# A minibinder for a DUF995 domain-containing protein from Hyphomicrobiales

Target sequence: MAWLKPSILLAATVGTLAAGTASAQTMTSPEIRATLEGNSISNEDEIQYFNPDGTTIYQKGSKSVSGRWRIDGYKLCSDVSTDVRLLDSGGKGKVWQCHAVMGDRKRIAFLIEGHAYSWTVSEGKKVR

Starting binder sequence: MESFGKFDPDLGIFAVKLPGAKTYQVIVNDPDGPNQYARDLTEAEARARVARAEARVERARARR

Structure prediction before any mutation:
């Protein structure tokens, strides 16, 4: 594909995007709040907004689910997860899931049973 | 809570011992291969796995 062309490869500096590399530091409760409250996180096909009032909006593709979030110790908890069945059911059967959070104010990952799902942090409400 | 290693959108190699846990877990998120996961590790075992994974990635990059 032309956009994966030599010019992208000329940025042989994908590793020079080291400014985007985060140390695997677990976040404390205040750090999680400072990072997420009022902000959005995104990856290639998912985005989630963390409203200061404890509500959240999670979107994947064309589907959207509203729910709640809170911080419980060192974990971020939300009842709208990446569970495909929840999205397919229109939010029925919501289940609280809580995960440790690693990273910094620009990039985080959730520890989800053998995976660290990486997300970019953006200021403000970026959901539709 | 103790952790070491690092991650970015393209690669994650790290270990963590969560609050209240007695053992480490190690996660290798490699977009070009299957993720790797190990748990119930001592600190020494976790450090060895992280170092081994980092060395493997370094060798792969050196062959480019």
């Amino acid at each position: 594909m032309a956009w994966l062309k030599p010019s992208i490869l000329l940025a042989a500096t994908v590793g020079t995007l080291a400014a985007g590399t985060a140390s695997a530091q677990t976040m404390t409760s205040p750090e999680i709040r400072a990072t997420l409250e009022g902000n959005s996180i995104s990856n290639e096909d998912e985005i989630q907004y963390f409203n200061p009032d404890g509500t959240t909006i999670y979107q994947k593709g064309s589907k959207s689910v509203s729910g709640r979030w809170r911080i419980d110790g060192y974990k971020l908890c939300s009842d709208v997860s990446t569970d495909v069945r929840l999205l397919d059911s229109g939010g029925k059967g919501k289940v609280w899931q809580c995960h440790a959070v690693m990273g910094d104010r620009k990039r985080i990952a959730f520890l989800i049973e053998g995976h660290a799902y990486s997300w970019t942090v953006s200021e403000g409400k970026k959901v539709r | 809570m103790e952790s070491f290693g690092k991650f970015d959108p393209d690669l994650g190699i790290f270990a963590v011992k969560l609050p209240g846990a007695k053992t480490y877990q190690v996660i290798v998120n490699d977009p070009d291969g299957p993720n790797q996961y190990a748990r119930d590790l001592t600190e020494a075992e976790a450090r060895a796995r992280v170092a081994r994974a980092e060395a493997r990635v370094e060798r792969a990059r050196a062959r480019r």

All structures and binding effects here are computed, not measured, and may be mistaken.

## The binder's first strand and its surroundings

The first mutant is S3Y/I27N. Binder loop residue S3 hydrogen-bonds to the backbone of target A24, while I27, in the third strand, rests against target G114 and H115. The mutant is predicted to bind more weakly and has no reliable pose. Losing either the small hydroxyl side chain or the hydrophobic one could be responsible.

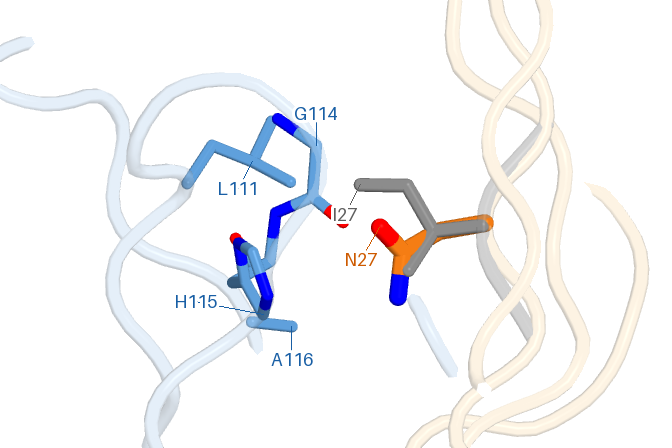
I27N near target G114 and H115, with the old side chain gray, the new one orange and target residues blue. Dashes in these pictures mark polar contacts in a single prediction; the text goes by what most predictions agree on, which may be fewer bonds.

F7R/V16T alters the first and second strands. Binder F7 makes a backbone hydrogen bond with target A22 and touches target A22, A24, M102, G103 and R107 through A109; binder V16 meets target L111. The result is a predicted loss, with placement uncertain. Both mutations add polarity to largely nonpolar contacts, and arginine might also repel target R107.

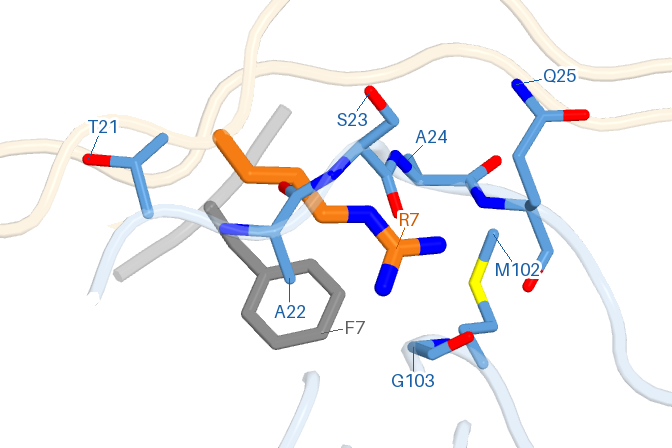
F7R beside target A22, A24, M102 and G103.

G5Y changes a binder loop glycine whose backbone hydrogen-bonds with that of target A24. It brings a large predicted gain and becomes the running best. Y5 lies against target S23, A24, Q25 and M102 and hydrogen-bonds to the backbone of target G103. Tyrosine probably suits this spot by combining a broad ring with a polar tip.

The pose also shifts. Binder D10 gains a salt bridge with target R107, and binder F14 and I27 reach target A109 and A116, respectively. Binder M1 leaves target T26 and Y74, and binder S3 loses its hydrogen bond.

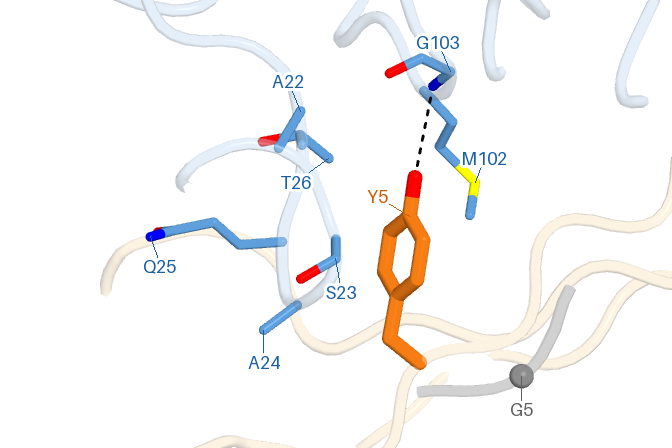
G5Y among target S23, A24, Q25, M102 and G103.

In F7Y/Y37N, binder F7 starts against target M102, G103 and R107 through A109, and fourth-strand Y37 against target E113 and G114. This mutant is predicted to bind much more weakly. Y7 hydrogen-bonds to the backbone of target R107 but leaves I108 and A109, while N37 keeps only G114. Reduced packing at either position may explain it.

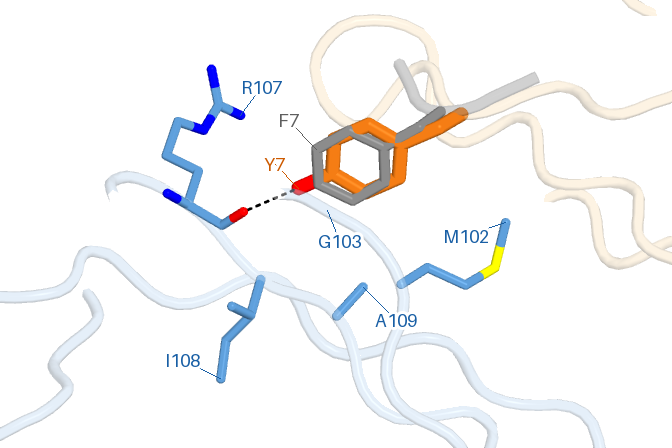
F7Y near target M102, G103 and R107 through A109.

K6H/E58R pairs binder K6, which only grazes target M102, with helix residue E58, which has no lasting target contact. The pair is predicted to be helpful and joins the running best. H6 still grazes M102 and R58 makes no steady contact, so the interface does not explain the gain.

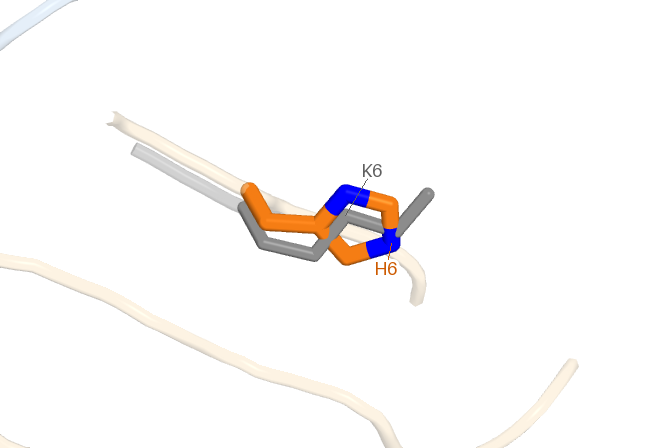
K6H, with no target residue close enough to show.

Y5W enlarges the binder ring that touches target S23 through Q25 and M102 and bonds to G103. Predicted binding weakens. W5 keeps target A24 and Q25 and hydrogen-bonds to the A24 backbone, but loses the rest. Binder F14 also leaves target M102, although F7 picks up target A109. Tryptophan apparently cannot reproduce tyrosine's fit.

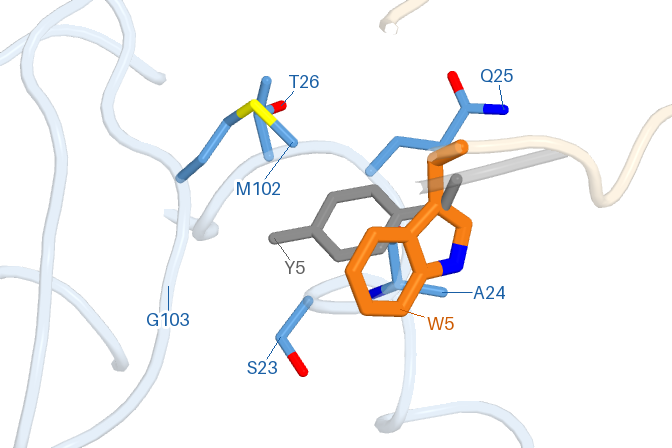
Y5W beside target A24, Q25, M102 and G103.

Y5G/I27M removes that same tyrosine and replaces binder I27, which lies against target G114 through A116. A large predicted loss follows, with no dependable pose. Since tyrosine helped so much on its own, its removal is the likelier cause.

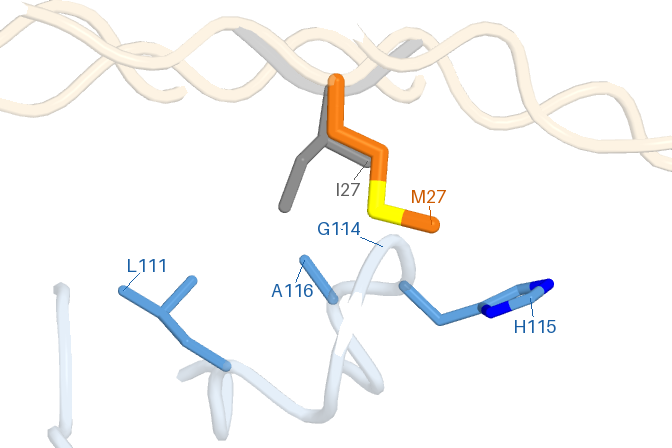
I27M near target L111 and G114 through A116.

F4W/R56E changes binder loop residue F4, which brushes target A24, and helix residue R56, which has no steady target contact. The combination is predicted to be harmful. Neither new residue holds a contact. Binder S3 reaches target Q25, but Y5 loses its hydrogen bond to target G103, perhaps because its bulkier neighbor disturbs the loop.

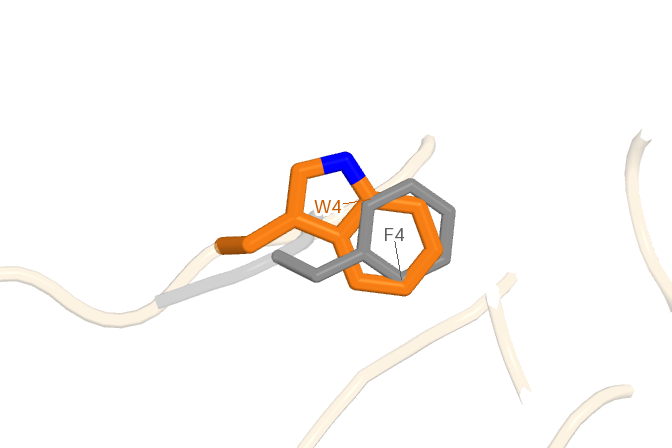
F4W, with no target residue near enough to draw.

F7V/Y37V puts valine in place of two binder rings: F7, against target M102, G103, R107 and I108, and Y37, against target G114. Predicted binding is far weaker, and the binder cannot be placed reliably. Valine is hydrophobic and suits strands, but may be too short at one or both sites.

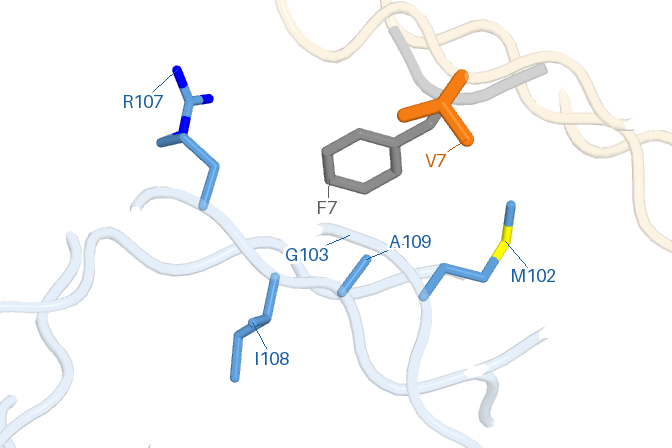
F7V near target M102, R107 and I108.

F7Y alone adds just a hydroxyl to the binder ring facing target M102, G103, R107 and I108. This is a predicted loss. Y7 keeps M102 and G103 but trades packing against R107 and I108 for a hydrogen bond to the R107 backbone. The bond seemingly does not repay the lost packing and the cost of taking a hydroxyl out of water.

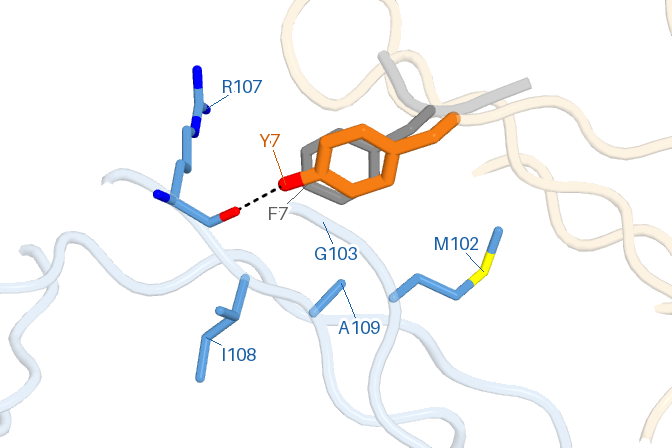
F7Y beside target M102, G103, R107 and I108.

F7P/A60R replaces the same phenylalanine along with binder helix residue A60, which lacks steady target contact. The mutant is predicted to bind much more weakly, and its pose is uncertain. Proline is the main suspect, since it removes both the aromatic ring and a backbone NH from a strand.

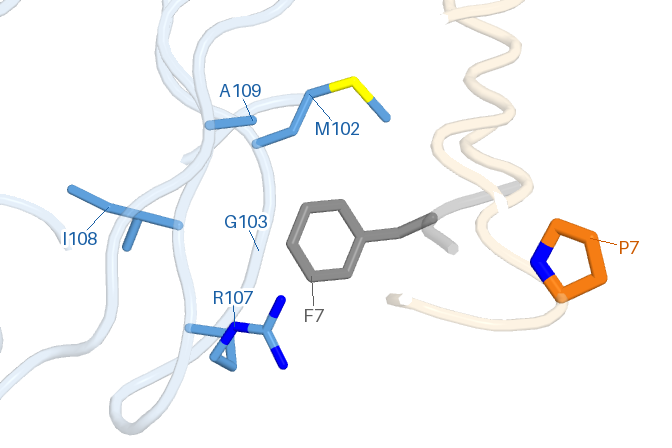
F7P near target M102, G103 and R107.

## The binder's third strand

I27M/D30A changes binder I27, against target G114 through A116, and loop residue D30, which has no lasting target contact. It is predicted to bind more tightly and becomes the running best. M27 keeps G114 and H115 and exchanges A116 for target L111, while binder N29 gains contact with H115. A30 makes no steady contact. Methionine's flexible reach toward a leucine plausibly helps, though the two mutations' effects cannot be separated.

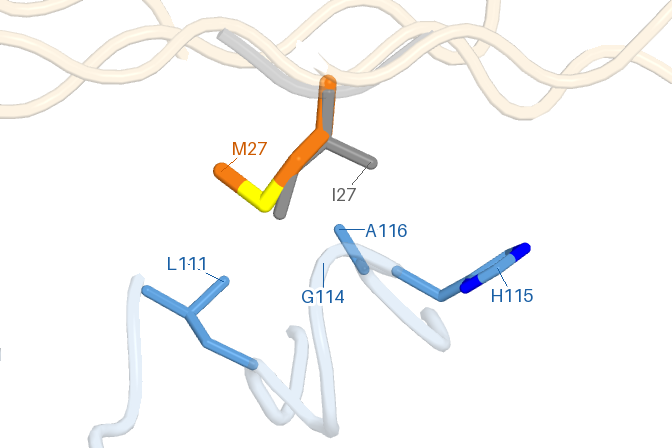
I27M among target L111, G114, H115 and A116.

## The loops around target Q25

F4W/K17Q involves two binder loop residues: F4, now without steady target contact, and K17, which skims target Q25. The predicted loss is large. W4 and Q17 hydrogen-bond to Q25 through their backbones, binder S3 bonds to it too, and binder V16 meets target L111. However, Y5 loses its bond to target G103 and F14 leaves target M102, which may outweigh those additions.

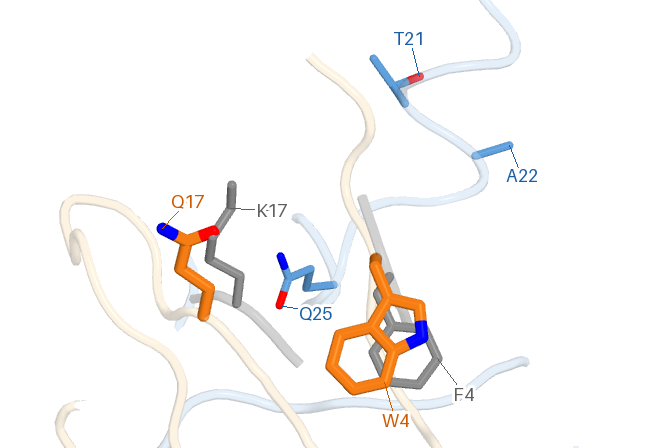
F4W/K17Q near target T21, A22 and Q25.

K17T alone shortens the binder residue skimming target Q25 and removes its charge. It is predicted to be very harmful. T17 makes only glancing contact with target A24 through T26, which does not explain so large an effect.

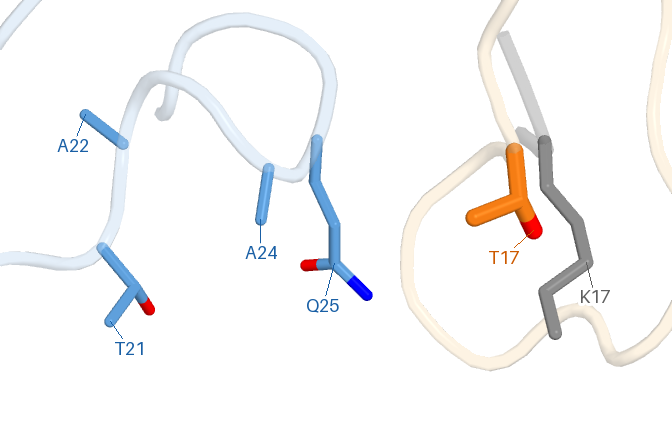
K17T near target A24 and Q25.

F4W/E45Q changes binder F4 and helix residue E45, neither in steady contact with the target. Predicted binding is weaker. Q45 makes no lasting contact, and W4's backbone hydrogen-bonds to target Q25. Y5 again loses its bond to target G103, suggesting an unfavorable exchange.

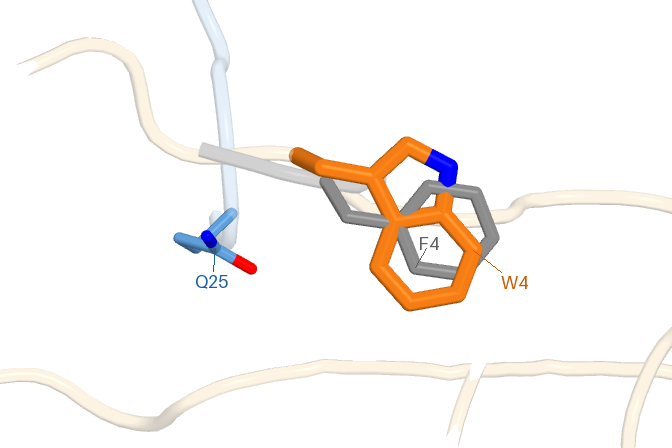
F4W beside target Q25.

F4W/R39K pairs F4 with binder loop residue R39, which also lacks steady target contact. This time the predicted loss is large. Binder W4, K17 and Y24 all hydrogen-bond to target Q25, and K39 holds no contact. The bond from Y5 to target G103 disappears once more. Its repeated loss points to W4, although F4W is never tested alone.

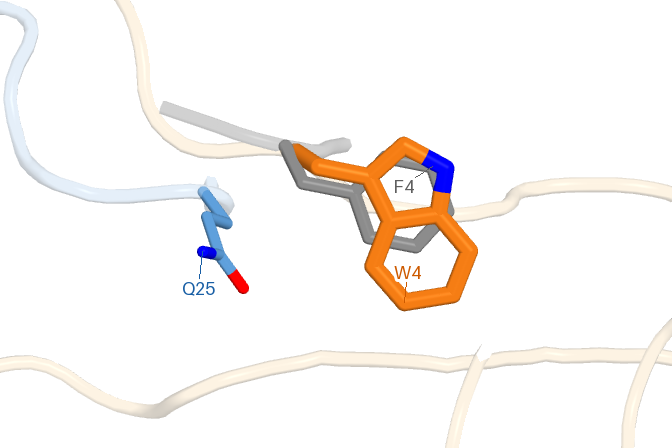
F4W with target Q25.

Y5G/L18Y replaces binder Y5, now against target Q25 and M102 and bonded to G103, and loop residue L18, which lightly touches target T26, A100 and L111. The mutant is predicted to bind far more weakly and finds no reliable pose. Losing Y5 could account for this, leaving the effect of Y18 unknown.

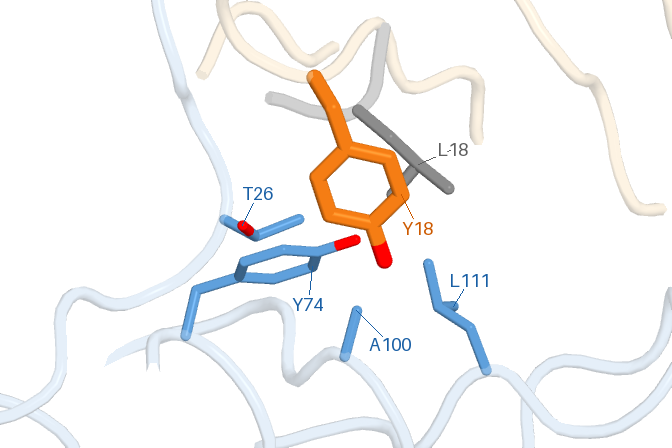
L18Y near target T26, Y74, A100 and L111.

F4W/Y5G enlarges binder F4, which holds no contact, and removes the neighboring ring that meets target Q25, M102 and G103. A large predicted loss results. W4 only brushes target A24, and G5 recovers its original backbone bond there. Binder F14 leaves target M102, and N29 leaves target H115. A ring one position earlier apparently cannot stand in for Y5.

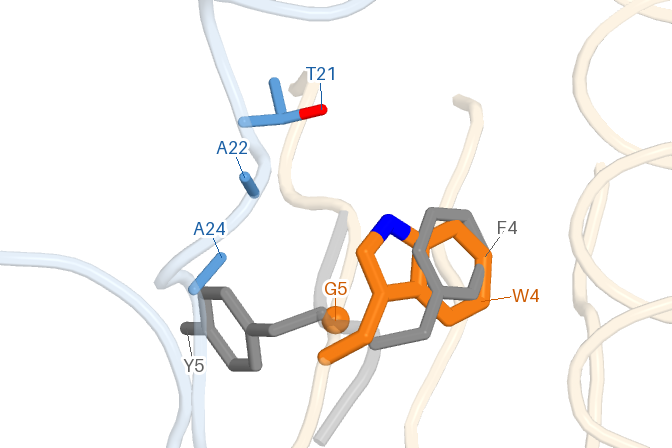
F4W/Y5G near target T21, A22 and A24.

## The binder's second and fourth strands

V16I/Y37K changes binder V16, against target Q25 and M102, and Y37, against target G114. The pair is predicted to be strongly harmful. I16 adds target T26, and K37 keeps G114 while hydrogen-bonding to the backbone of target E113. But the pose shifts, and binder N29 loses target H115. Extra bulk at 16 or the missing ring at 37 may unsettle the fit.

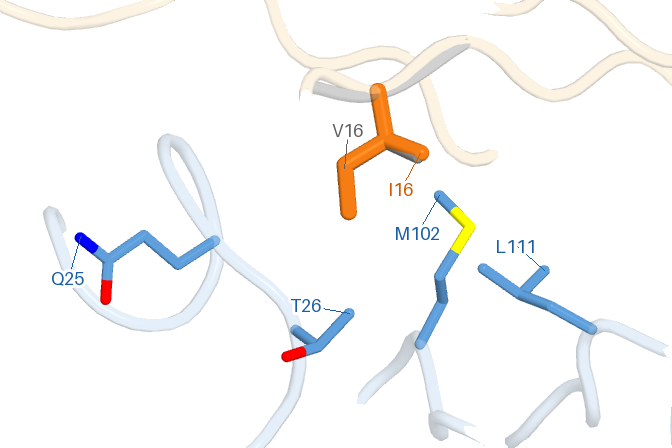
V16I among target Q25, T26, M102 and L111.

## The whole interface

The best design carries G5Y/K6H/I27M/D30A/E58R. It has a confidently modelled interface and is predicted to bind much more tightly than the starting binder.

Final sequence: MESFYHFDPDLGIFAVKLPGAKTYQVMVNAPDGPNQYARDLTEAEARARVARAEARVRRARARR

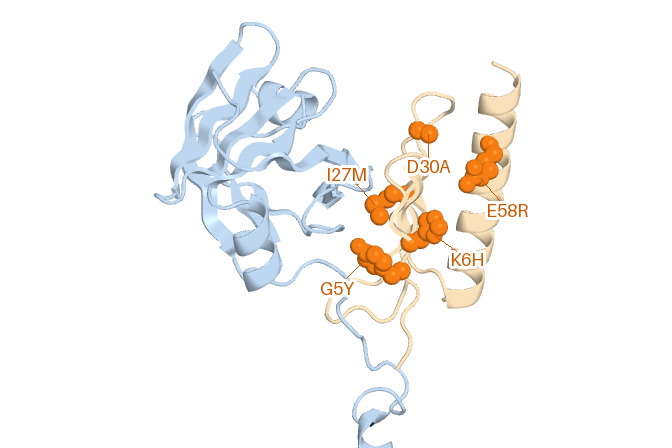
The final complex, with the target pale blue, the binder pale orange and side chains that differ from the start shown as orange spheres.

The predictions favor aromatic packing around target M102. Binder position 5 does best with tyrosine, whose ring meets target Q25 and M102 and which bonds to the G103 backbone. Position 7 does best with phenylalanine, covering target M102, G103, R107 and I108. Binder F14 and V16 add nonpolar contact with M102, and nearby an acidic D10 pairs with target R107.

Along target L111 and G114 through A116, the favored design has a flexible, hydrophobic M27, introduced together with A30, plus polar N29 and N35 against target H115. Y37 covers target G114, and every mutant replacing it is predicted to bind much more weakly, though each carries a second mutation.

The predictions argue against glycine or tryptophan at binder position 5, tyrosine at 7 and threonine at 17. Less directly, they disfavor small or charged residues at 7 and tryptophan at 4. Extra hydrogen bonds appear to be a poor trade when they cost the contacts of Y5 or F7.